Substitutions in a nanobody against a DNA transformation protein

The starting design was a nanobody (VHH) with this sequence: EVQLVESGGGLVQPGRSLTLSCAASGFTISYELTGWYRQAPGKQRELVAAIYGDDTRYADSVKGRFTISRDNAKNSIYLQMNSLRPEDTALYYCAALVFSRGGIYWGQGTQVTVSS

Its target was a DNA transformation protein: MSVSNDFLEYILDQFSAWDDVSTQRMFGGAGLYRHGKMFGLVFDDVAYLKVDETNRGKYEESGSSPFKPFPERPTSVSYFEIPADILEDPEELIEWSAESLSIQQKRK

Structure prediction before any mutation:
């Protein structure tokens, strides 16, 4: 698993209007953080956002794939691929990412 | 609370073996991406070995000498280090990407020193 520097730079540029977004490389990919909480992740040049019952429907309607580090697990998935049209639209990307951050901010 | 506790470090002579252990609490280790990093003085922290599911990955510098394994019953991972060299000297960290908690977690590290 890896993430290219060019892709990570692209991701950070898409978030440029949203303050305090940072990345941390981990296990060959990267976590996406704001205010000390991981709201997204990047592996194999695919970007994902945190999902729960409150926001899953629109990811499923878009045909987004869940992140599957454990392909044999029959478990709820918690990160879904960002649809391409959302990733390419910074205003929409920030809106969807803010939902994901809110989910993480409720966790203890 | 997520905790990772390393043990098994020490001073050993070149060519000898050492086994590191990492006990996890606050999450089920078999569901997560876990592994070992190391940091030598003045160097950046580097990935040594990782395991998730049945898949393992190793840094090129340790392939054939180091083996990562997992014991689900003990909620632990291990690093078997054979044919140790002075350049393996480092502080070794257990790490986990815990998807259910939304982050990466680190142990405090265990020192491995390989010297005559």
């Amino acid at each position: 698993m890896s993430v290219s520097n060019d892709f990570l730079e692209y991701i950070l540029d898409q978030f440029s209007a949203w303050d305090d977004v940072s990345t941390q490389r981990m296990f060959g990919g990267a976590g996406l953080y704001r205010h000390g909480k991981m709201f997204g992740l990047v592996f194999d040049d695919v970007a994902y956002l945190k999902v729960d019952e409150t926001n899953r429907g629109k990811y499923e309607e878009s045909g987004s794939s869940p992140f599957k580090p454990f392909p044999e697990r029959p478990t709820s998935v918690s990160y879904f691929e960002i649809p391409a049209d959302i990733l390419e639209d910074p205003e929409e990307l920030i809106e969807w990412s803010a939902e994901s951050l809110s989910i993480q901010q409720k966790r203890k | 609370e997520v905790q990772l506790v390393e043990s098994g470090g020490g001073l050993v002579q070149p060519g000898r073996s050492l086994t590191l252990s990492c006990a996890a609490s606050g999450f089920t280790i078999s569901y997560e991406l876990t592994g070992w990093y190391r940091q030598a003085p003045g160097k950046q922290r580097e990935l040594v070995a990782a395991i998730y599911g049945d898949d393992t990955r190793y840094a090129d510098s340790v392939k054939g000498r180091f083996t990562i394994s997992r014991d689900n019953a003990k909620n632990s991972i291990y690093l078997q280090m054979n044919s140790l060299r002075p350049e393996d000297t480092a502080l070794y960290y257990c790490a986990a990407l815990v998807f259910s908690r939304g982050g990466i977690y680190w142990g405090q590290g265990t020192q491995v020193t390989v010297s005559s």

Every structure here was computed, and every effect came from comparing modeled interfaces rather than from measurement. Residues are numbered sequentially along each chain, not by an antibody scheme.

The nanobody gathered L33, Y37, L47, A50 and L97 around target F27, with Y37 also hydrogen bonding to that residue's backbone. In CDR1, Y31 lay against target R73, and in CDR2, Y52 met target M1, P69 and F70. CDR3 set F99 against target L41, F67 and P69, and I104 against target M26. Each variant was made from, and compared with, the best design so far, called the parent.

The first variant carried G35I in CDR1, and predicted binding dropped sharply. The glycine had only grazed target F27, and the variant could not be placed on the target with confidence. A branched side chain may not fit where several binder residues already surround that ring.

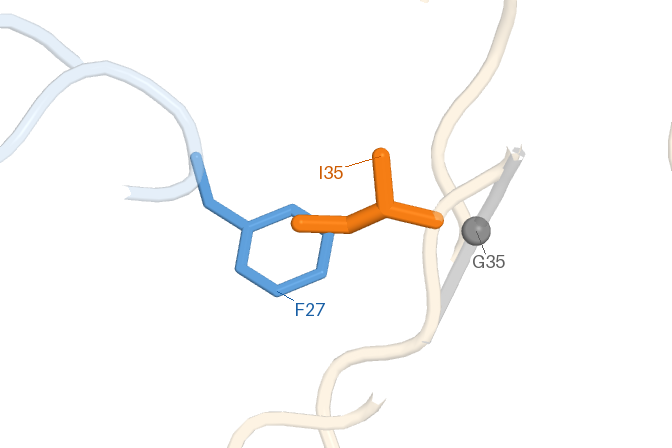
G35I laid onto the parent's pose near target F27, with the old residue in gray, the new side chain in orange and the target's residues in blue. The close-ups each come from a single predicted structure, whose polar contacts are dashed; some don't hold up in repeat predictions, and the text doesn't count them.

Modeling suggested that Y31Q with E32W greatly loosened binding. In the parent, Y31 rested on target R73 and E32 lightly brushed target F70. No reliable arrangement emerged for the variant, and the pair alone could not show which substitution mattered.

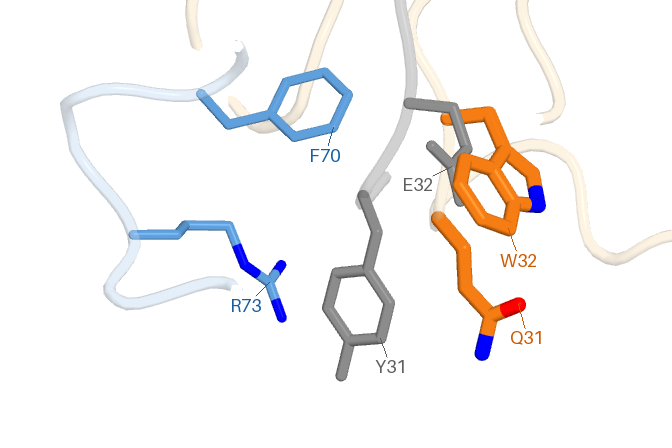
Y31Q and E32W with target F70 and R73.

After Y52M in CDR2, the modeled interface was plausibly as stable as before. Methionine kept the packing on target P69 and F70 but lost the contact with target M1 and the hydrogen bond to the P69 backbone. That bond therefore seemed dispensable, provided a nonpolar side chain covered the two rings. The parent was retained.

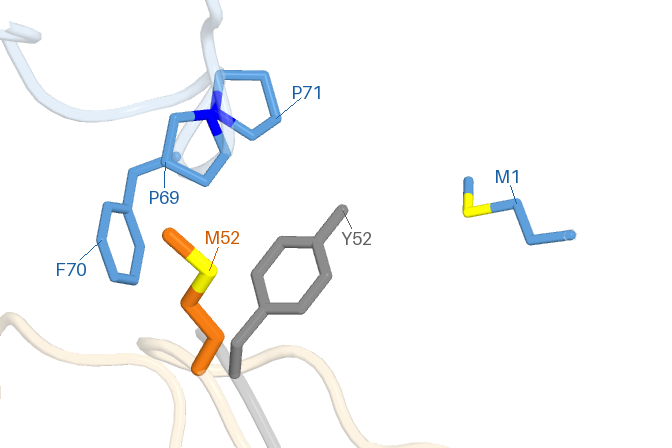
Y52M with target M1, P69, F70 and P71.

The binder with E32R and S100D was a weaker predicted hit than the parent. E32 had sat at the edge of target F70, while S100 had hydrogen bonded through its backbone to target R107. Aspartate could in principle pair with that arginine, but the variant gave no dependable pose to support the idea.

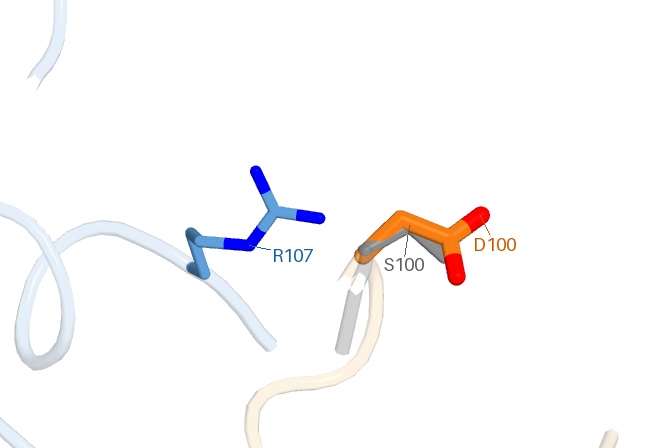
S100D beside target R107.

With E32W alone, predicted binding fell steeply. The glutamate's marginal contact with target F70 gave way to a complex too uncertain to interpret. Tryptophan here was thus enough for a large loss without Y31Q, although so slight an original contact did not explain why.

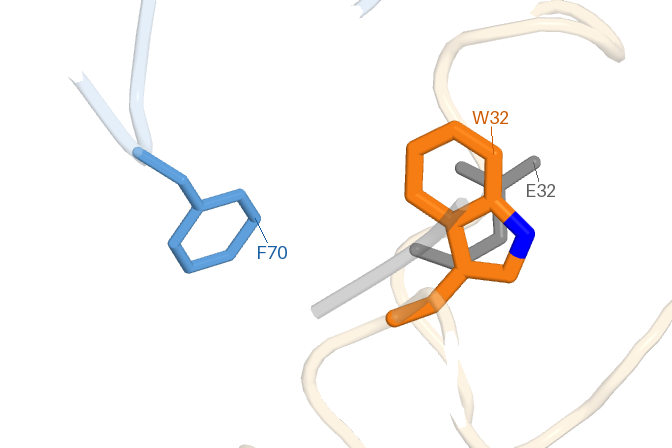
E32W beside target F70.

The computed comparison suggested that E32F also loosened binding greatly. Phenylalanine might have stacked on nearby target F70, yet the binder found no convincing position. With two aromatic residues faring alike, either added bulk or loss of the negative charge was a plausible cause.

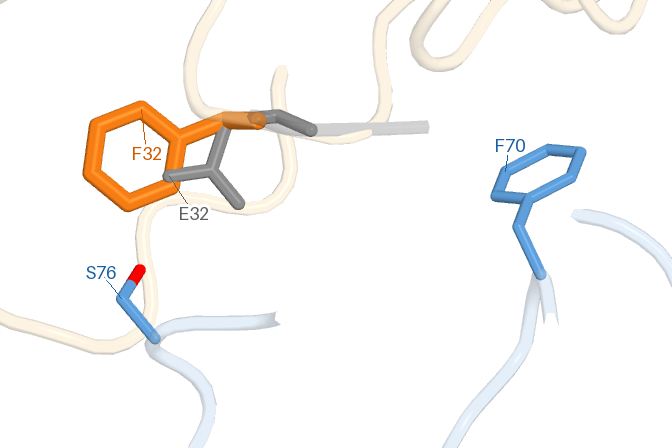
E32F with target F70 and S76.

G103N in CDR3 left the modeled interface about as stable as the parent's. Glycine had skimmed target M38, and asparagine skimmed both M38 and target Y33. There seemed to be room for a small polar side chain but little for it to grip, and it was not kept.

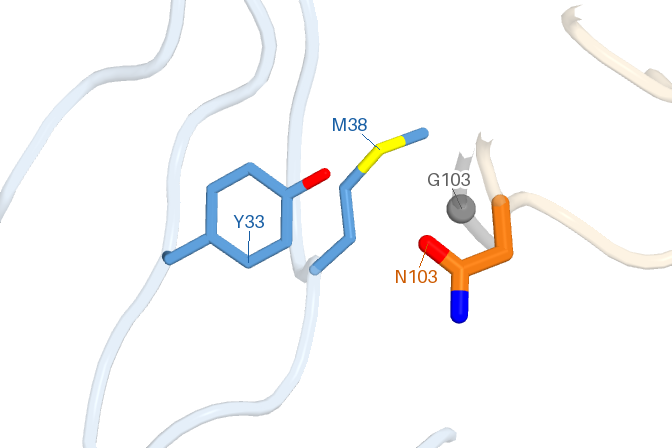
G103N with target Y33 and M38.

Combining E32Y with I104Y gave a far weaker predicted hit. I104 had lain on target M26, a natural match of nonpolar side chains, and the variant's contacts could not be established. The earlier aromatic substitutions at binder position 32 made E32Y a likely contributor, leaving the effect of I104Y unknown.

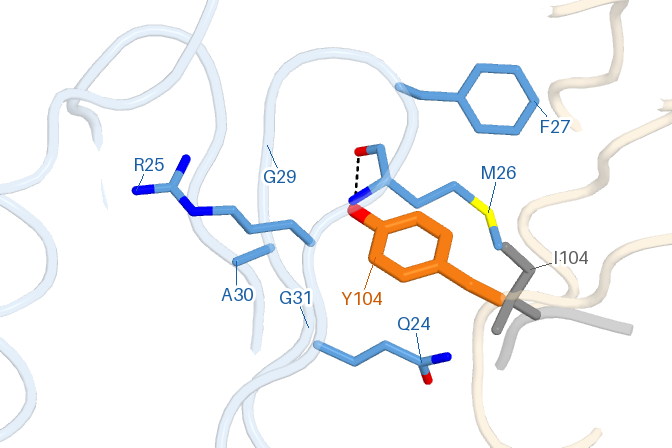
I104Y with nearby target residues, including Q24, R25, M26 and F27.

When E32W was paired with G35L, predicted binding dropped a long way. Faint contacts with target F70 and F27, respectively, were replaced by no trustworthy pose. E32W had already been costly alone, so this showed only that leucine at binder position 35 did not rescue it.

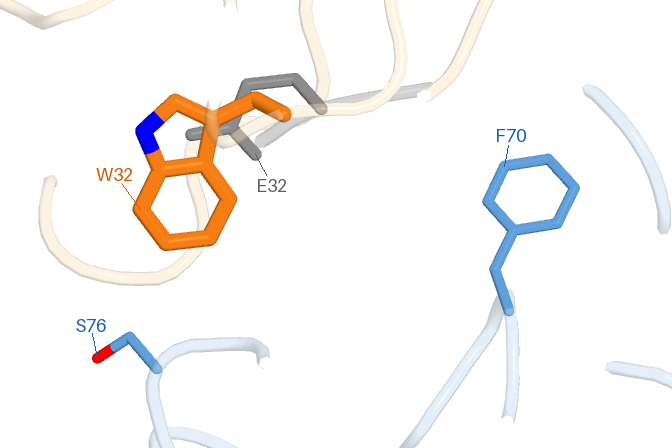
E32W with target F70 and S76.

Modeling indicated that G102I in CDR3 loosened binding. The glycine had lain just within reach of target M38, Y79 and Q104, and the variant's placement was uncertain. Glycine takes little space and permits unusual backbone angles, and the loop may have needed either property.

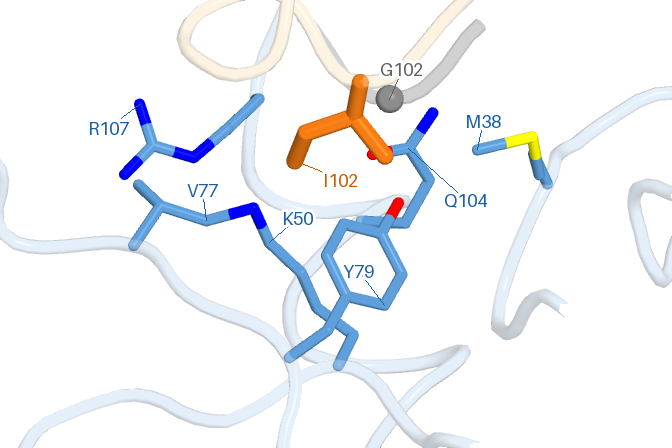
G102I among target M38, K50, V77, Y79, Q104 and R107.

After Y31K and F99I, the modeled interface was plausibly less stable. The pair removed two aromatic rings, one from target R73 and the other from the nonpolar patch of target L41, F67 and P69. Lysine might be repelled by the arginine, and isoleucine might cover the patch poorly, but without a reliable structure both remained guesses.

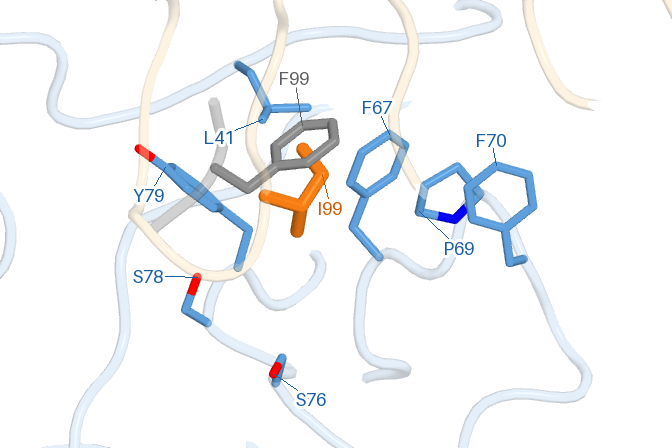
F99I with nearby target residues, including L41, F67, P69 and Y79.

The G102F binder was a weaker predicted hit than the parent. As with isoleucine, glycine's light contacts with target M38, Y79 and Q104 gave way to an unresolved pose. Similar losses from a branched and a flat side chain suggested that this position had little tolerance for bulk.

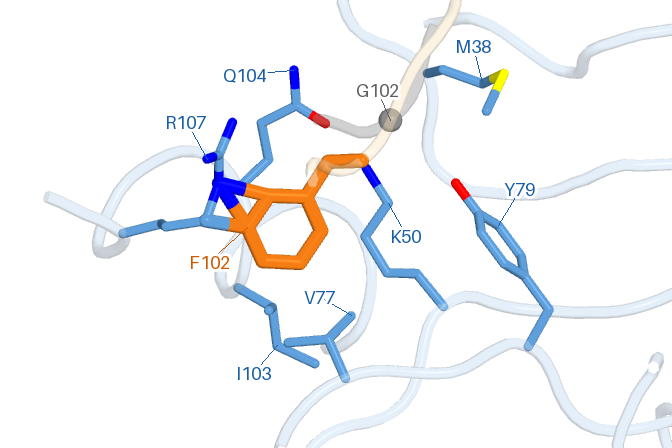
G102F with nearby target residues, including M38, Y79, I103 and Q104.

Y31K was next tried with L33W, and predicted binding fell. Y31 had leaned on target R73, and L33 had fitted against target F27 and F43. Tryptophan may have been too large beside those rings, but the new contacts were undetermined, and its effect could not be separated from the lysine's.

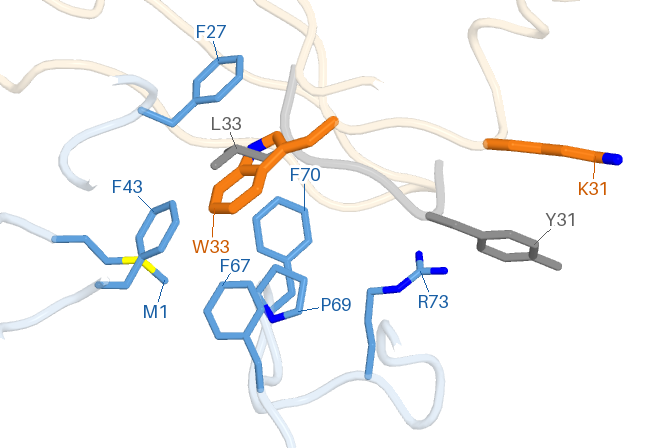
L33W and Y31K with nearby target residues, including F27, F43, F70 and R73.

The modeled complex suggested that Y52F tightened binding relative to the parent, which was still the starting design. Removing the hydroxyl ended the hydrogen bond to the backbone of target P69, and the contact with target M1 went too. The ring stayed on target P69 and F70 and now also reached T75 and V77. It had probably settled further into a largely nonpolar site, making contacts that methionine had not. This variant became the parent.

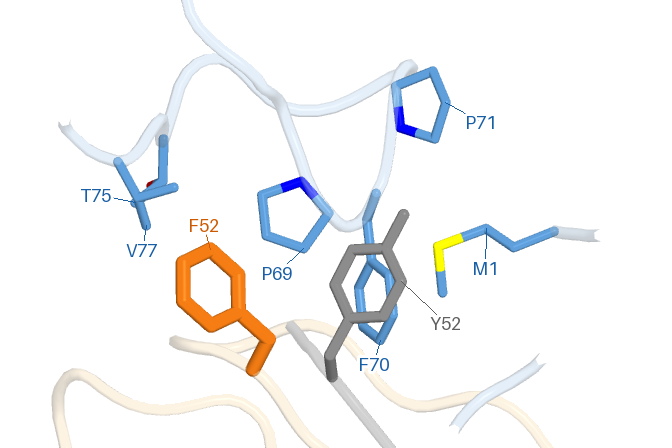
Y52F with target M1, P69, F70, P71, T75 and V77.

After Y31G in CDR1, the interface was predicted to be far more stable. In the new parent, Y31 no longer held any steady contact with the target, and glycine only just reached target V77. Those contacts did not explain so large a gain. Removing an idle ring may have cleared an obstruction or let the loop relax. Y31G was carried forward with Y52F.

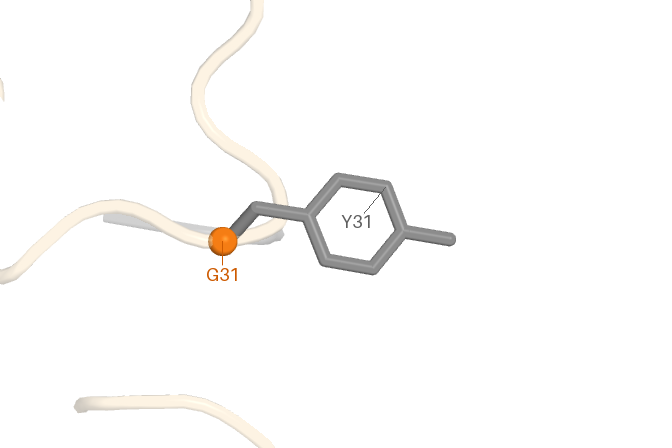
Y31G, with no target residue close enough to be drawn.

The binder with T34M in CDR1 and D55A in CDR2 was a stronger predicted hit. Binder residue 34 made only glancing contact with target F27 before and after. In this parent, D55 lay against target F70 and R73 and formed a salt bridge with R73; alanine kept the packing and lost the bridge. Exposed salt bridges can be worth little, and methionine may have helped the nanobody's internal packing, but the contacts did not account for the gain. Neither substitution was tested alone, and both entered the parent.

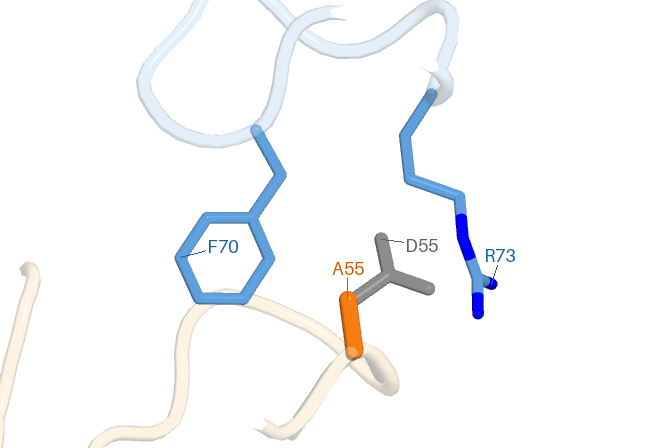
D55A with target F70 and R73.

With R57W in CDR2 and R101G in CDR3, predicted binding dropped. Tryptophan stayed against target F70 but lost the salt bridge from R57 to target E72. Glycine removed a positive charge near target K37, and a backbone hydrogen bond to target Q104 replaced the bond from R101 to the backbone of target K108. Elsewhere, binder A95 gained packing on target F27, while binder L33 and Y37 lost theirs on target F70 and F27, respectively. The losses apparently outweighed any relief of charge repulsion, though neither substitution could be singled out.

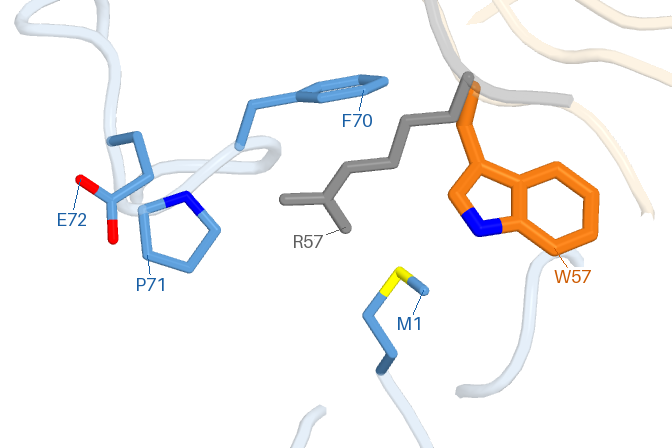
R57W with target M1, F70, P71 and E72.

The modeled complex suggested that T56W in CDR2 left binding essentially unchanged. Threonine and tryptophan each merely brushed target F70, so the side chain probably pointed away from the interface, where extra bulk made little difference. The parent kept its threonine.

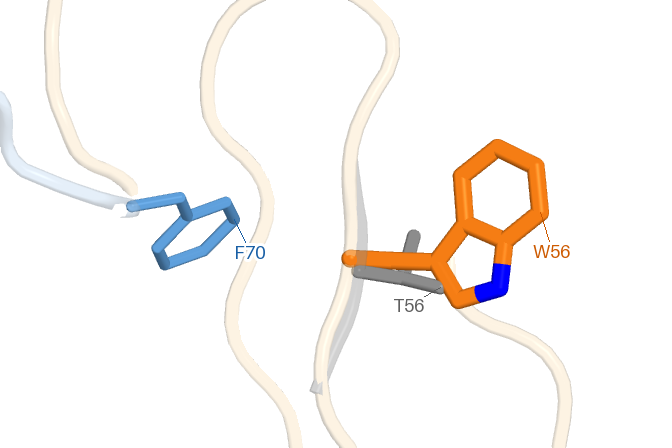
T56W beside target F70.

After F99L in CDR3, the modeled interface was plausibly less stable. F99 had by now spread across target L41, F67, P69, V77 and Y79, with backbone hydrogen bonds to target K50 and Y79. Leucine retained only the packing on V77 and Y79 and the bond to Y79. Being nonpolar was apparently not enough, since the patch seemed to need the ring's breadth.

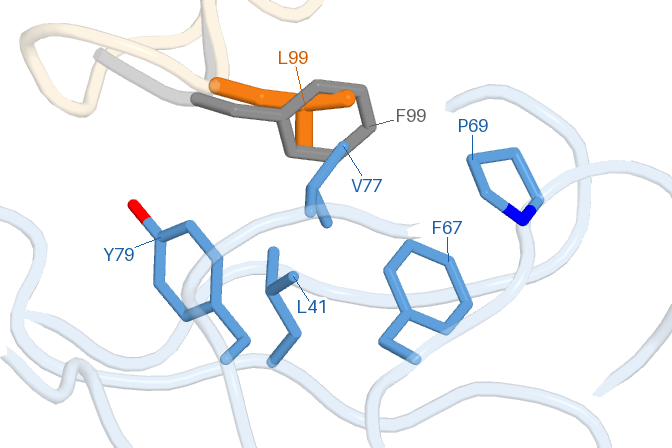
F99L with target L41, F67, P69, V77 and Y79.

The best design carried Y31G, T34M, Y52F and D55A. Its interface was modeled with confidence, and it was predicted to bind far better than the start. Its sequence was: EVQLVESGGGLVQPGRSLTLSCAASGFTISGELMGWYRQAPGKQRELVAAIFGDATRYADSVKGRFTISRDNAKNSIYLQMNSLRPEDTALYYCAALVFSRGGIYWGQGTQVTVSS

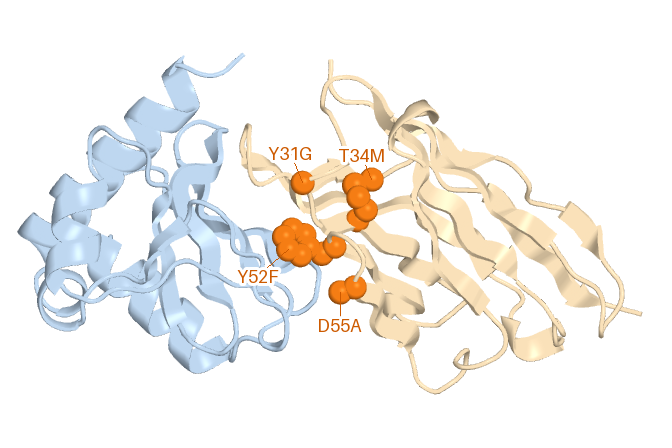
The final complex, with the target in pale blue, the binder in pale orange and the side chains that differ from the start as orange spheres.

For this target, the predictions favor a binder that covers neighboring nonpolar patches closely. Binder L33, Y37, L47, A50 and L97 surround target F27, while binder A95, I104 and W106 cover target M26. Phenylalanine is preferred to leucine at binder position 99, where it spans target L41, F67, P69, V77 and Y79, and to tyrosine or methionine at binder position 52, against target P69 and F70. Polar contacts complete the modeled interface, with binder D54 paired to target R73, binder R57 to target E72, and several hydrogen bonds from the CDR3 backbone, although their separate contributions were not isolated.

Around that core, the predictions favor glycine over tyrosine at binder position 31, M34 and A55 taken together, and keeping E32, G35 and G102. They disfavor aromatic residues at 32, bulky replacements for the glycines at 35 and 102, and the joint exchange of R57 and R101 for tryptophan and glycine. A binder residue that makes little contact with this target does not necessarily have room to grow.